A glutamate near the end of a helix sat at the heart of this site on a rhodanese-like domain-containing protein from Pseudomonadota. In the starting design, an antibody Fv, loops from both the heavy chain (HC) and the light chain (LC) leaned against it. All structures and binding effects here were computed, and none was measured.

Target: MKRSITPSELAKRLETGGAPLILDVRRTEDAQADPSQVPGAEGRDPTEAEVWAAELPPDREVVIYCKHGRSISNTVLETLQARGVNACFIEGGLTAWNEAADDKPHVEKS

Starting design: VH: QVQLQQSGGGSVKPGGSLKLSCSASGFTYNNHPSSWVRQTPEKRLEWVASMLTPKYIHYPDTVKGRFTISRDTVKNIVYLQMSSLRSEDTAMYYCVRLVQDIRYWGQGTTVTVSS VL: DVLLTQTPLSLPVSLGEQASISCRSSQSLLDDYGNNLLEWYLQKPGQSPKLLIYKASNRASGVPDRFSGSGSGTDFTLKISRVEAEDLGIYYCFQIHSGPWTFGGGTKLEIK

Co-folded model of the target and the binder:
Amino acid sequence: MKRSITPSELAKRLETGGAPLILDVRRTEDAQADPSQVPGAEGRDPTEAEVWAAELPPDREVVIYCKHGRSISNTVLETLQARGVNACFIEGGLTAWNEAADDKPHVEKS
Amino acid sequence: QVQLQQSGGGSVKPGGSLKLSCSASGFTYNNHPSSWVRQTPEKRLEWVASMLTPKYIHYPDTVKGRFTISRDTVKNIVYLQMSSLRSEDTAMYYCVRLVQDIRYWGQGTTVTVSS
Amino acid sequence: DVLLTQTPLSLPVSLGEQASISCRSSQSLLDDYGNNLLEWYLQKPGQSPKLLIYKASNRASGVPDRFSGSGSGTDFTLKISRVEAEDLGIYYCFQIHSGPWTFGGGTKLEIK
């Protein structure tokens, strides 16, 4: 199982169905500074990951993201994987998602 | 549960414009992937627009530059603005929303382009 | 563009018989996660298309288990184990693997 998914790979999945459960694990200050979200995302406090991970649907694929896809995403991912959750994070986080809009792999130009 | 209600169709001459609307109810989020599909008189189905976000919008070459998908997230409405209409654009137009793994279709709106 | 070829174009059946519809793709519809990005729809007379099967083999909510989808890569089949009157209409396959997204030409299921 891959630890990460690129923005382009995720966009394709969101448009084709079978979309994973998407969790916004940004710190509150980062979420307040940029209220935009990946479509369908639900906010979760990354410091409470042990608590809410127990409530996730057991067979659902999960994609998490933070601002840059670094320490918070890795820490939350380890918590989810320790509980057997099929999870990965967005490479480069919300920043990369917002920057990749024009490079989607399923886009036909002409 | 999930319901898509369409409006805005009609008859126009070649070169004309129409704007189709699709309002949605029965779900909490207004940012679900949206698309438009048309059915020709010959019953052929053709995808004509898709939108995941305002930054992820796509069209086939047959309508690119003439059709524009947009949305009003407050009212939960998806639009299709059609310009420079041609006789081959005559079709039943359906709005489609992907909610989880299910594509929900509106009831259809007829667009007729003829002189 | 990905071409979807459905066979047969018309399928006359008696009620209670099994029906089988084929969809062939000009390119593989398998994604990097092992999903076949093919859907099946039924359009009953006077209605909009309704989703029956997603990811080649998963029944949508509320779809009877007499419908089953199978296949992988380029060859896909929809089966109806015992046709009922409510199953009559036009069946379409639809690929969402590669843009532009495309539909098959349709298969009309009708009474013999």

Numbering runs sequentially along each chain, without an antibody scheme. Binder residues are marked HC or LC, and unmarked ones belong to the target. Each candidate was compared with the baseline, the best design up to that point.

## Candidate 1: HC L98A

HC L98, in CDR-H3, rested against the central glutamate, E15, and nearby G17. Trimming it to alanine decreased predicted affinity, so the leucine stayed. No reliable pose emerged, but a lone methyl group was probably too short to cover the helix end.

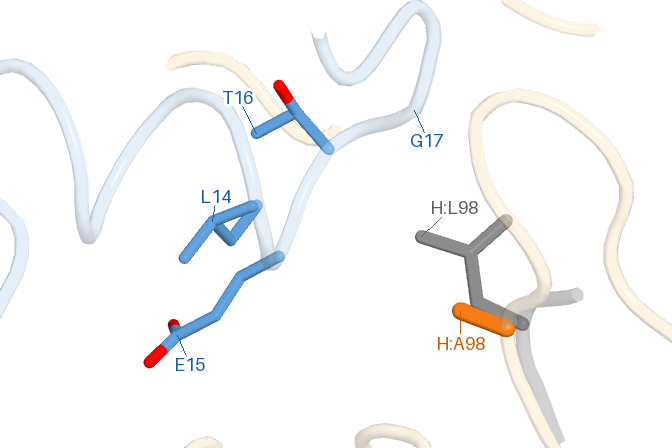
HC L98A laid onto the earlier pose, with the old side chain gray, the new one orange and target L14, E15, T16 and G17 blue. Dashes in these pictures mark polar contacts in a single prediction; some don't hold up in repeat predictions, and the text doesn't count them.

## Candidate 2: HC N31D

In CDR-H1, HC N31 lay against P39 in a target loop. Predicted affinity increased with aspartate, and the substitution joined the baseline. The new side chain, similar in shape but negatively charged, only grazed P39, so its contacts did not explain the gain.

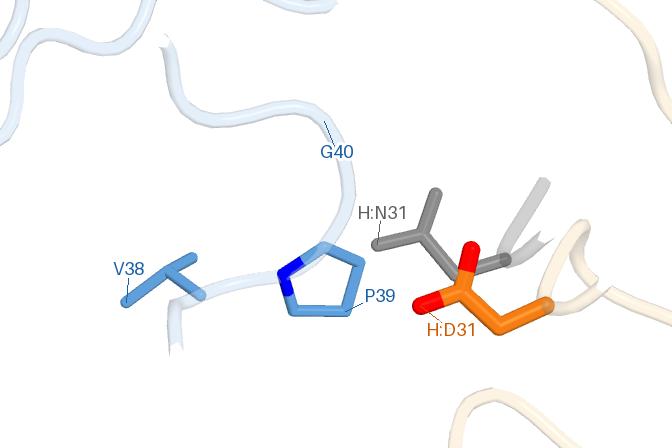
HC N31D beside target V38, P39 and G40.

## Candidate 3: HC L52W

HC L52, in CDR-H2, nestled among A11, L14, E15 and W97. Tryptophan brought a large decrease in predicted affinity and was dropped. The complex could not be modelled with confidence, and the double ring may have been too bulky for this mostly hydrophobic patch.

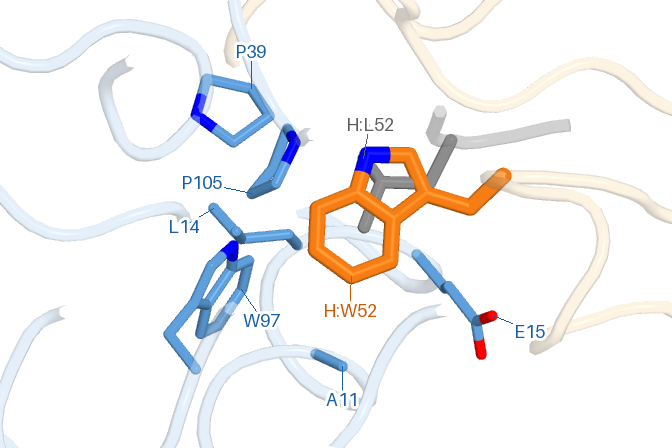
HC L52W among target A11, L14, E15, P39 and W97.

## Candidate 4: HC D101T

The CDR-H3 residue HC D101 made a hydrogen bond to the backbone of G18. With threonine there, predicted affinity decreased, and the baseline stood.

Threonine touched G18 and R60 in a shifted pose, without the hydrogen bond. LC D32 gained a salt bridge to K2, while LC L37 came away from T16. The new pairing apparently did not make up for the losses around the helix end.

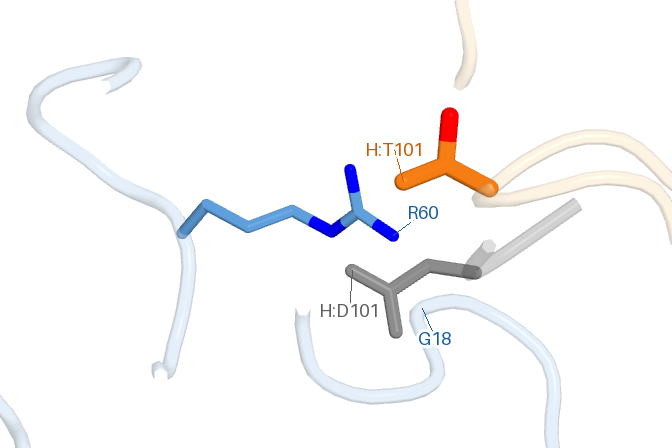
HC D101T near target G18 and R60, with the old binder laid onto the new pose.

## Candidate 5: HC L98Y

Tyrosine replaced HC L98, which in this baseline touched E15, T16 and G17. Predicted affinity decreased sharply, and leucine was retained. There was no trustworthy pose to inspect, though a broad, rigid ring plausibly fitted poorly so close to the target backbone.

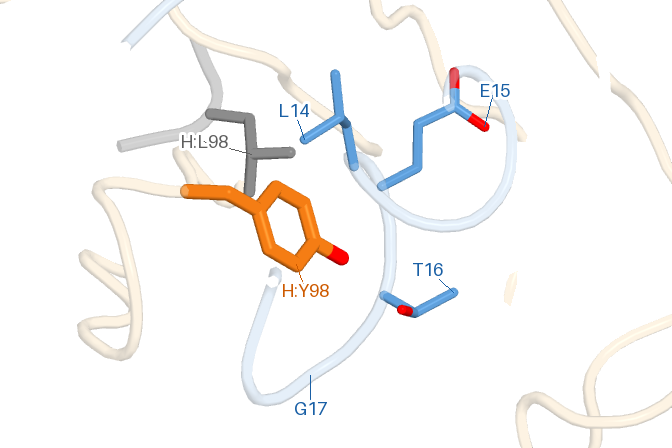
HC L98Y with target L14, E15, T16 and G17.

## Candidate 6: HC P33F

HC P33, in CDR-H1, just brushed L14. Swapping it for phenylalanine left predicted affinity about the same, and the change was not kept. The ring did reach E15, but extra nonpolar surface against a charged residue seemed to be worth little here.

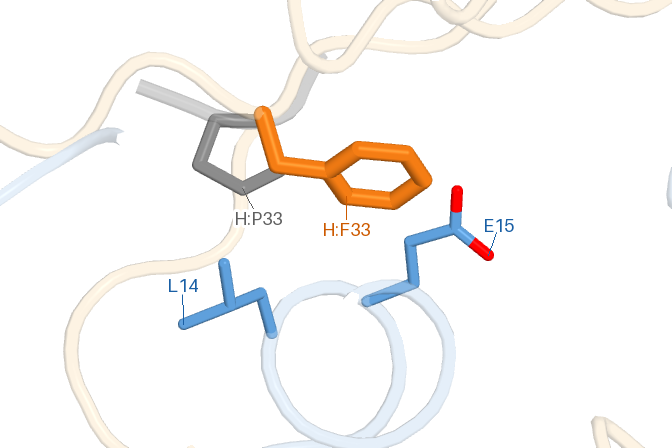
HC P33F next to target L14 and E15.

## Candidate 7: HC L52I

This substitution exchanged HC L52 for its isomer at the patch formed by A11, L14, E15 and W97. A steep decrease in predicted affinity followed, leaving the baseline as it was.

The pose moved, and isoleucine held on to E15 alone. It matches leucine in size and greasiness but branches closer to the backbone, which suggests that the patch was sensitive to shape.

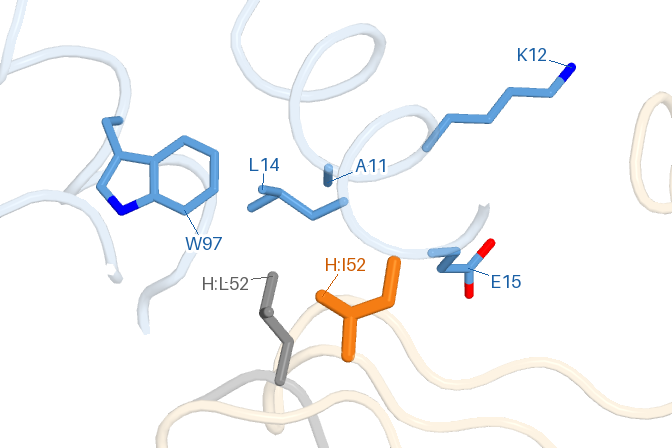
HC L52I with target A11, K12, L14, E15 and W97.

## Candidate 8: LC W101V

LC W101, in CDR-L3, pressed against E15. When it became valine, predicted affinity decreased greatly, so tryptophan remained. The pose was uncertain, but a small branched side chain probably could not replace the wide surface that the ring offered the glutamate.

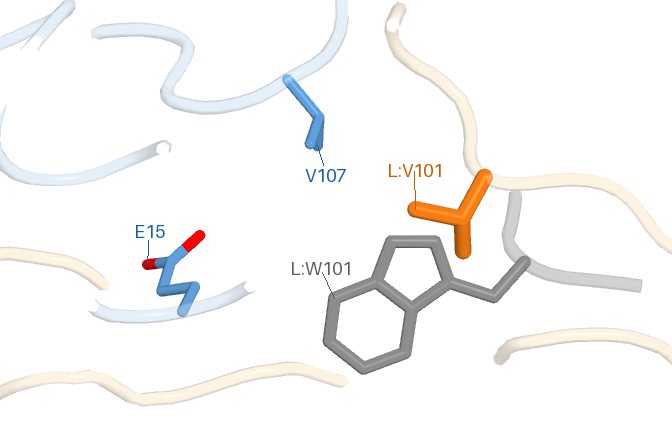
LC W101V near target E15 and V107.

## Candidate 9: LC G99D

Also in CDR-L3, LC G99 had no consistent contact with the target. Aspartate made no appreciable difference to predicted affinity and was not carried forward.

It found no lasting partner either. Elsewhere, HC H58 gained a hydrogen bond to E15, LC D32 a salt bridge to K2 and LC Y33 a contact with I5, with no evident net benefit.

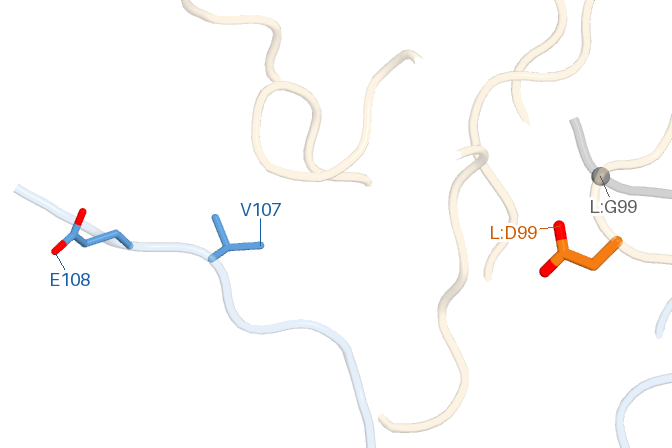
LC G99D with target V107 and E108.

## Candidate 10: LC G99K

The same unengaged glycine, LC G99, next became lysine. Predicted affinity increased, making HC N31D + LC G99K the baseline.

The lysine formed a salt bridge with E15, and the pose shifted. HC Y56 traded its packing against W97 and A101 for E15, while LC K55 gained a hydrogen bond to the G17 backbone. Reach and positive charge, both missing in aspartate, were the likely advantage, although the rearrangement may have contributed.

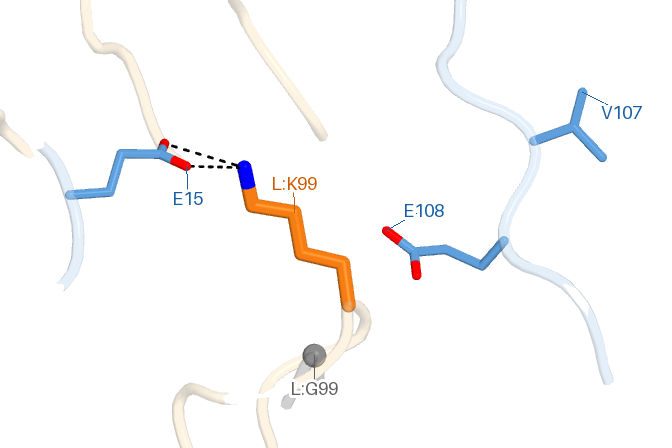
LC G99K with target E15, V107 and E108.

## Candidate 11: HC L52R

Arginine took the place of HC L52, now surrounded by A11, L14, E15, P39 and W97. The candidate was set aside after a large decrease in predicted affinity.

In an altered pose, arginine touched only L14 and E15, and HC K55 lost contact with A101. No salt bridge to E15 appeared. A long, charged side chain was presumably a poor match for a patch that leucine filled neatly.

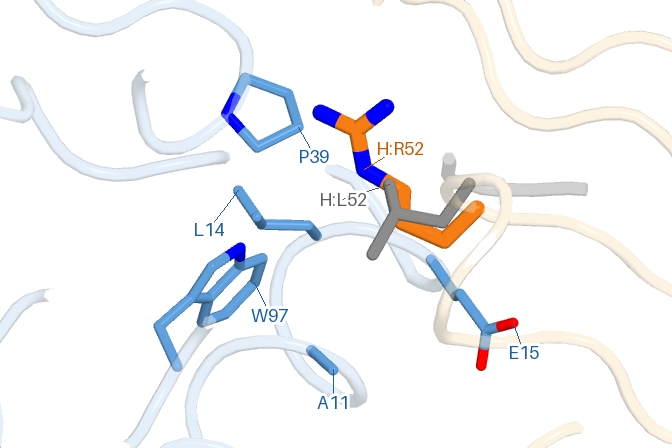
HC L52R among target A11, L14, E15, P39 and W97.

## Candidate 12: HC Y56R

HC Y56, in CDR-H2, lay against A11 and E15, and its backbone was hydrogen-bonded to that of A101. Arginine increased predicted affinity and entered the baseline.

It contacted A11, W97 and D102, made a hydrogen bond to the W97 backbone and bonded to D102 through its own backbone. Neighbouring HC K55 gave up its packing and salt bridge with D102. Arginine probably suited this spot because its stem can lie along nonpolar surface while its tip donates hydrogen bonds.

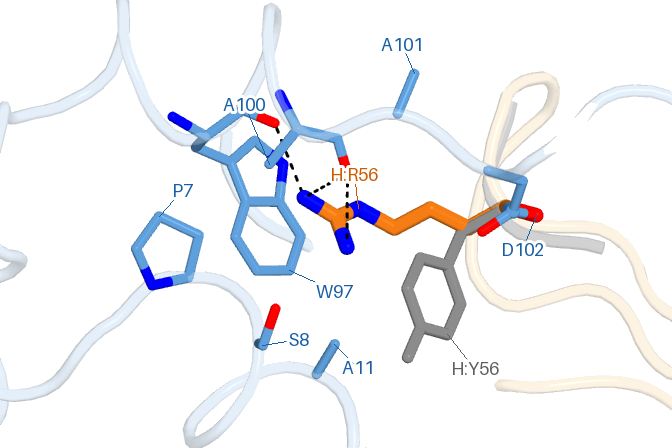
HC Y56R alongside target A11, W97, A100, A101 and D102.

## Candidate 13: HC P33I

HC P33, still only skimming L14, was changed to isoleucine. Predicted affinity held roughly level, and proline stayed. Isoleucine met E15 while HC L52 lost touch with it, so one contact may simply have replaced another. As with phenylalanine, reaching E15 from here earned no clear reward.

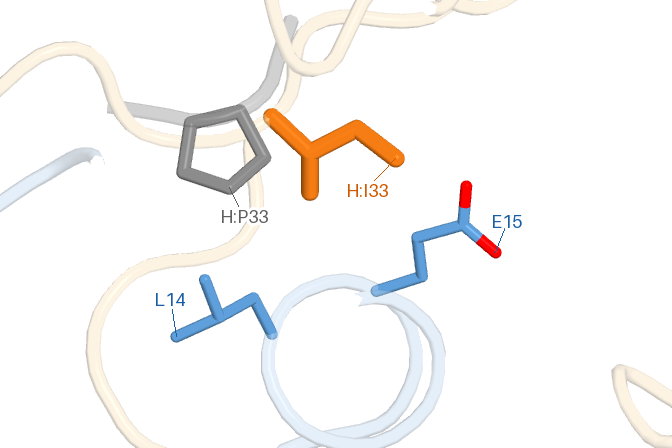
HC P33I beside target L14 and E15.

## Candidate 14: HC L98K

Lysine was substituted for HC L98, which sat against E15 and G17. The result was essentially unchanged predicted affinity, and the baseline kept leucine.

Lysine lay along E15, T16 and G17 and hydrogen-bonded to the backbones of L14 and G17. HC Q100 gained packing and a hydrogen bond at A19, while LC K55 lost its bond to G17. A flexible chain could apparently fill the space as alanine and tyrosine could not, with the new bonds perhaps offset by the cost of partly burying a charge.

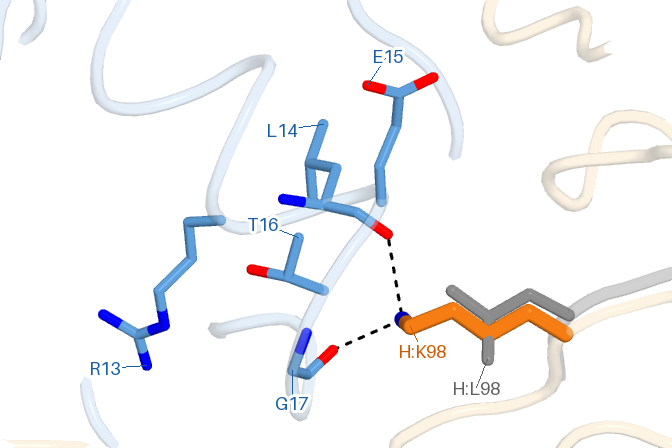
HC L98K with target R13, L14, E15, T16 and G17.

## Candidate 15: LC L37P

In CDR-L1, LC L37 leaned on T16. Predicted affinity scarcely moved with proline, which was not adopted. Proline touched T16 too, suggesting that a smaller nonpolar side chain was enough for this contact.

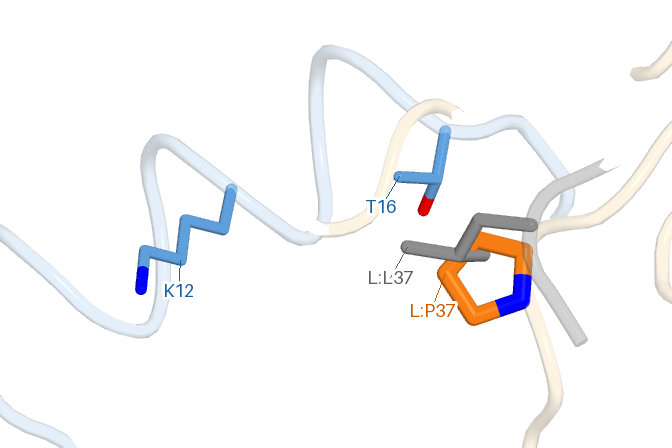
LC L37P near target K12 and T16.

## The final design

The best design combined HC N31D + HC Y56R + LC G99K. Its predicted affinity showed a large increase over the start, and its interface was modelled with confidence.

Final design: VH: QVQLQQSGGGSVKPGGSLKLSCSASGFTYNDHPSSWVRQTPEKRLEWVASMLTPKRIHYPDTVKGRFTISRDTVKNIVYLQMSSLRSEDTAMYYCVRLVQDIRYWGQGTTVTVSS VL: DVLLTQTPLSLPVSLGEQASISCRSSQSLLDDYGNNLLEWYLQKPGQSPKLLIYKASNRASGVPDRFSGSGSGTDFTLKISRVEAEDLGIYYCFQIHSKPWTFGGGTKLEIK

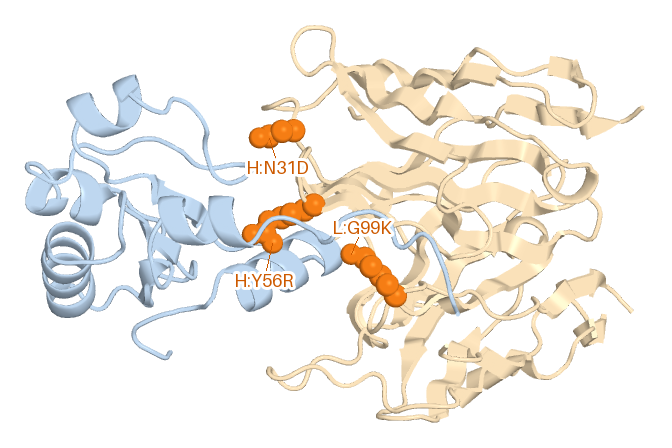
The whole final complex, with the target pale blue, the binder pale orange and the side chains of HC D31, HC R56 and LC K99 as orange spheres.

## What this target wants

The predictions favored a binder that surrounded E15, with a broad ring at LC W101 and a long, positive side chain at LC K99. Beside it, the patch of A11, L14, P39 and W97 preferred the shape of HC L52. HC R56 supplied both packing and hydrogen bonds around W97 and D102, and HC D31 was favored over asparagine for reasons that remained unclear.

At the helix end, the predictions favored a fairly long, nonaromatic side chain at HC position 98, either leucine or lysine. Hydrogen bonds to the target backbone also held this region in the model, including the one from HC D101 to G18.

The changes to avoid, by these predictions, were bulk, early branching or positive charge at HC L52, a tiny or aromatic residue at HC L98, threonine at HC D101 and a small replacement for LC W101. Larger hydrophobic side chains at HC P33 reached the target but brought no predicted gain.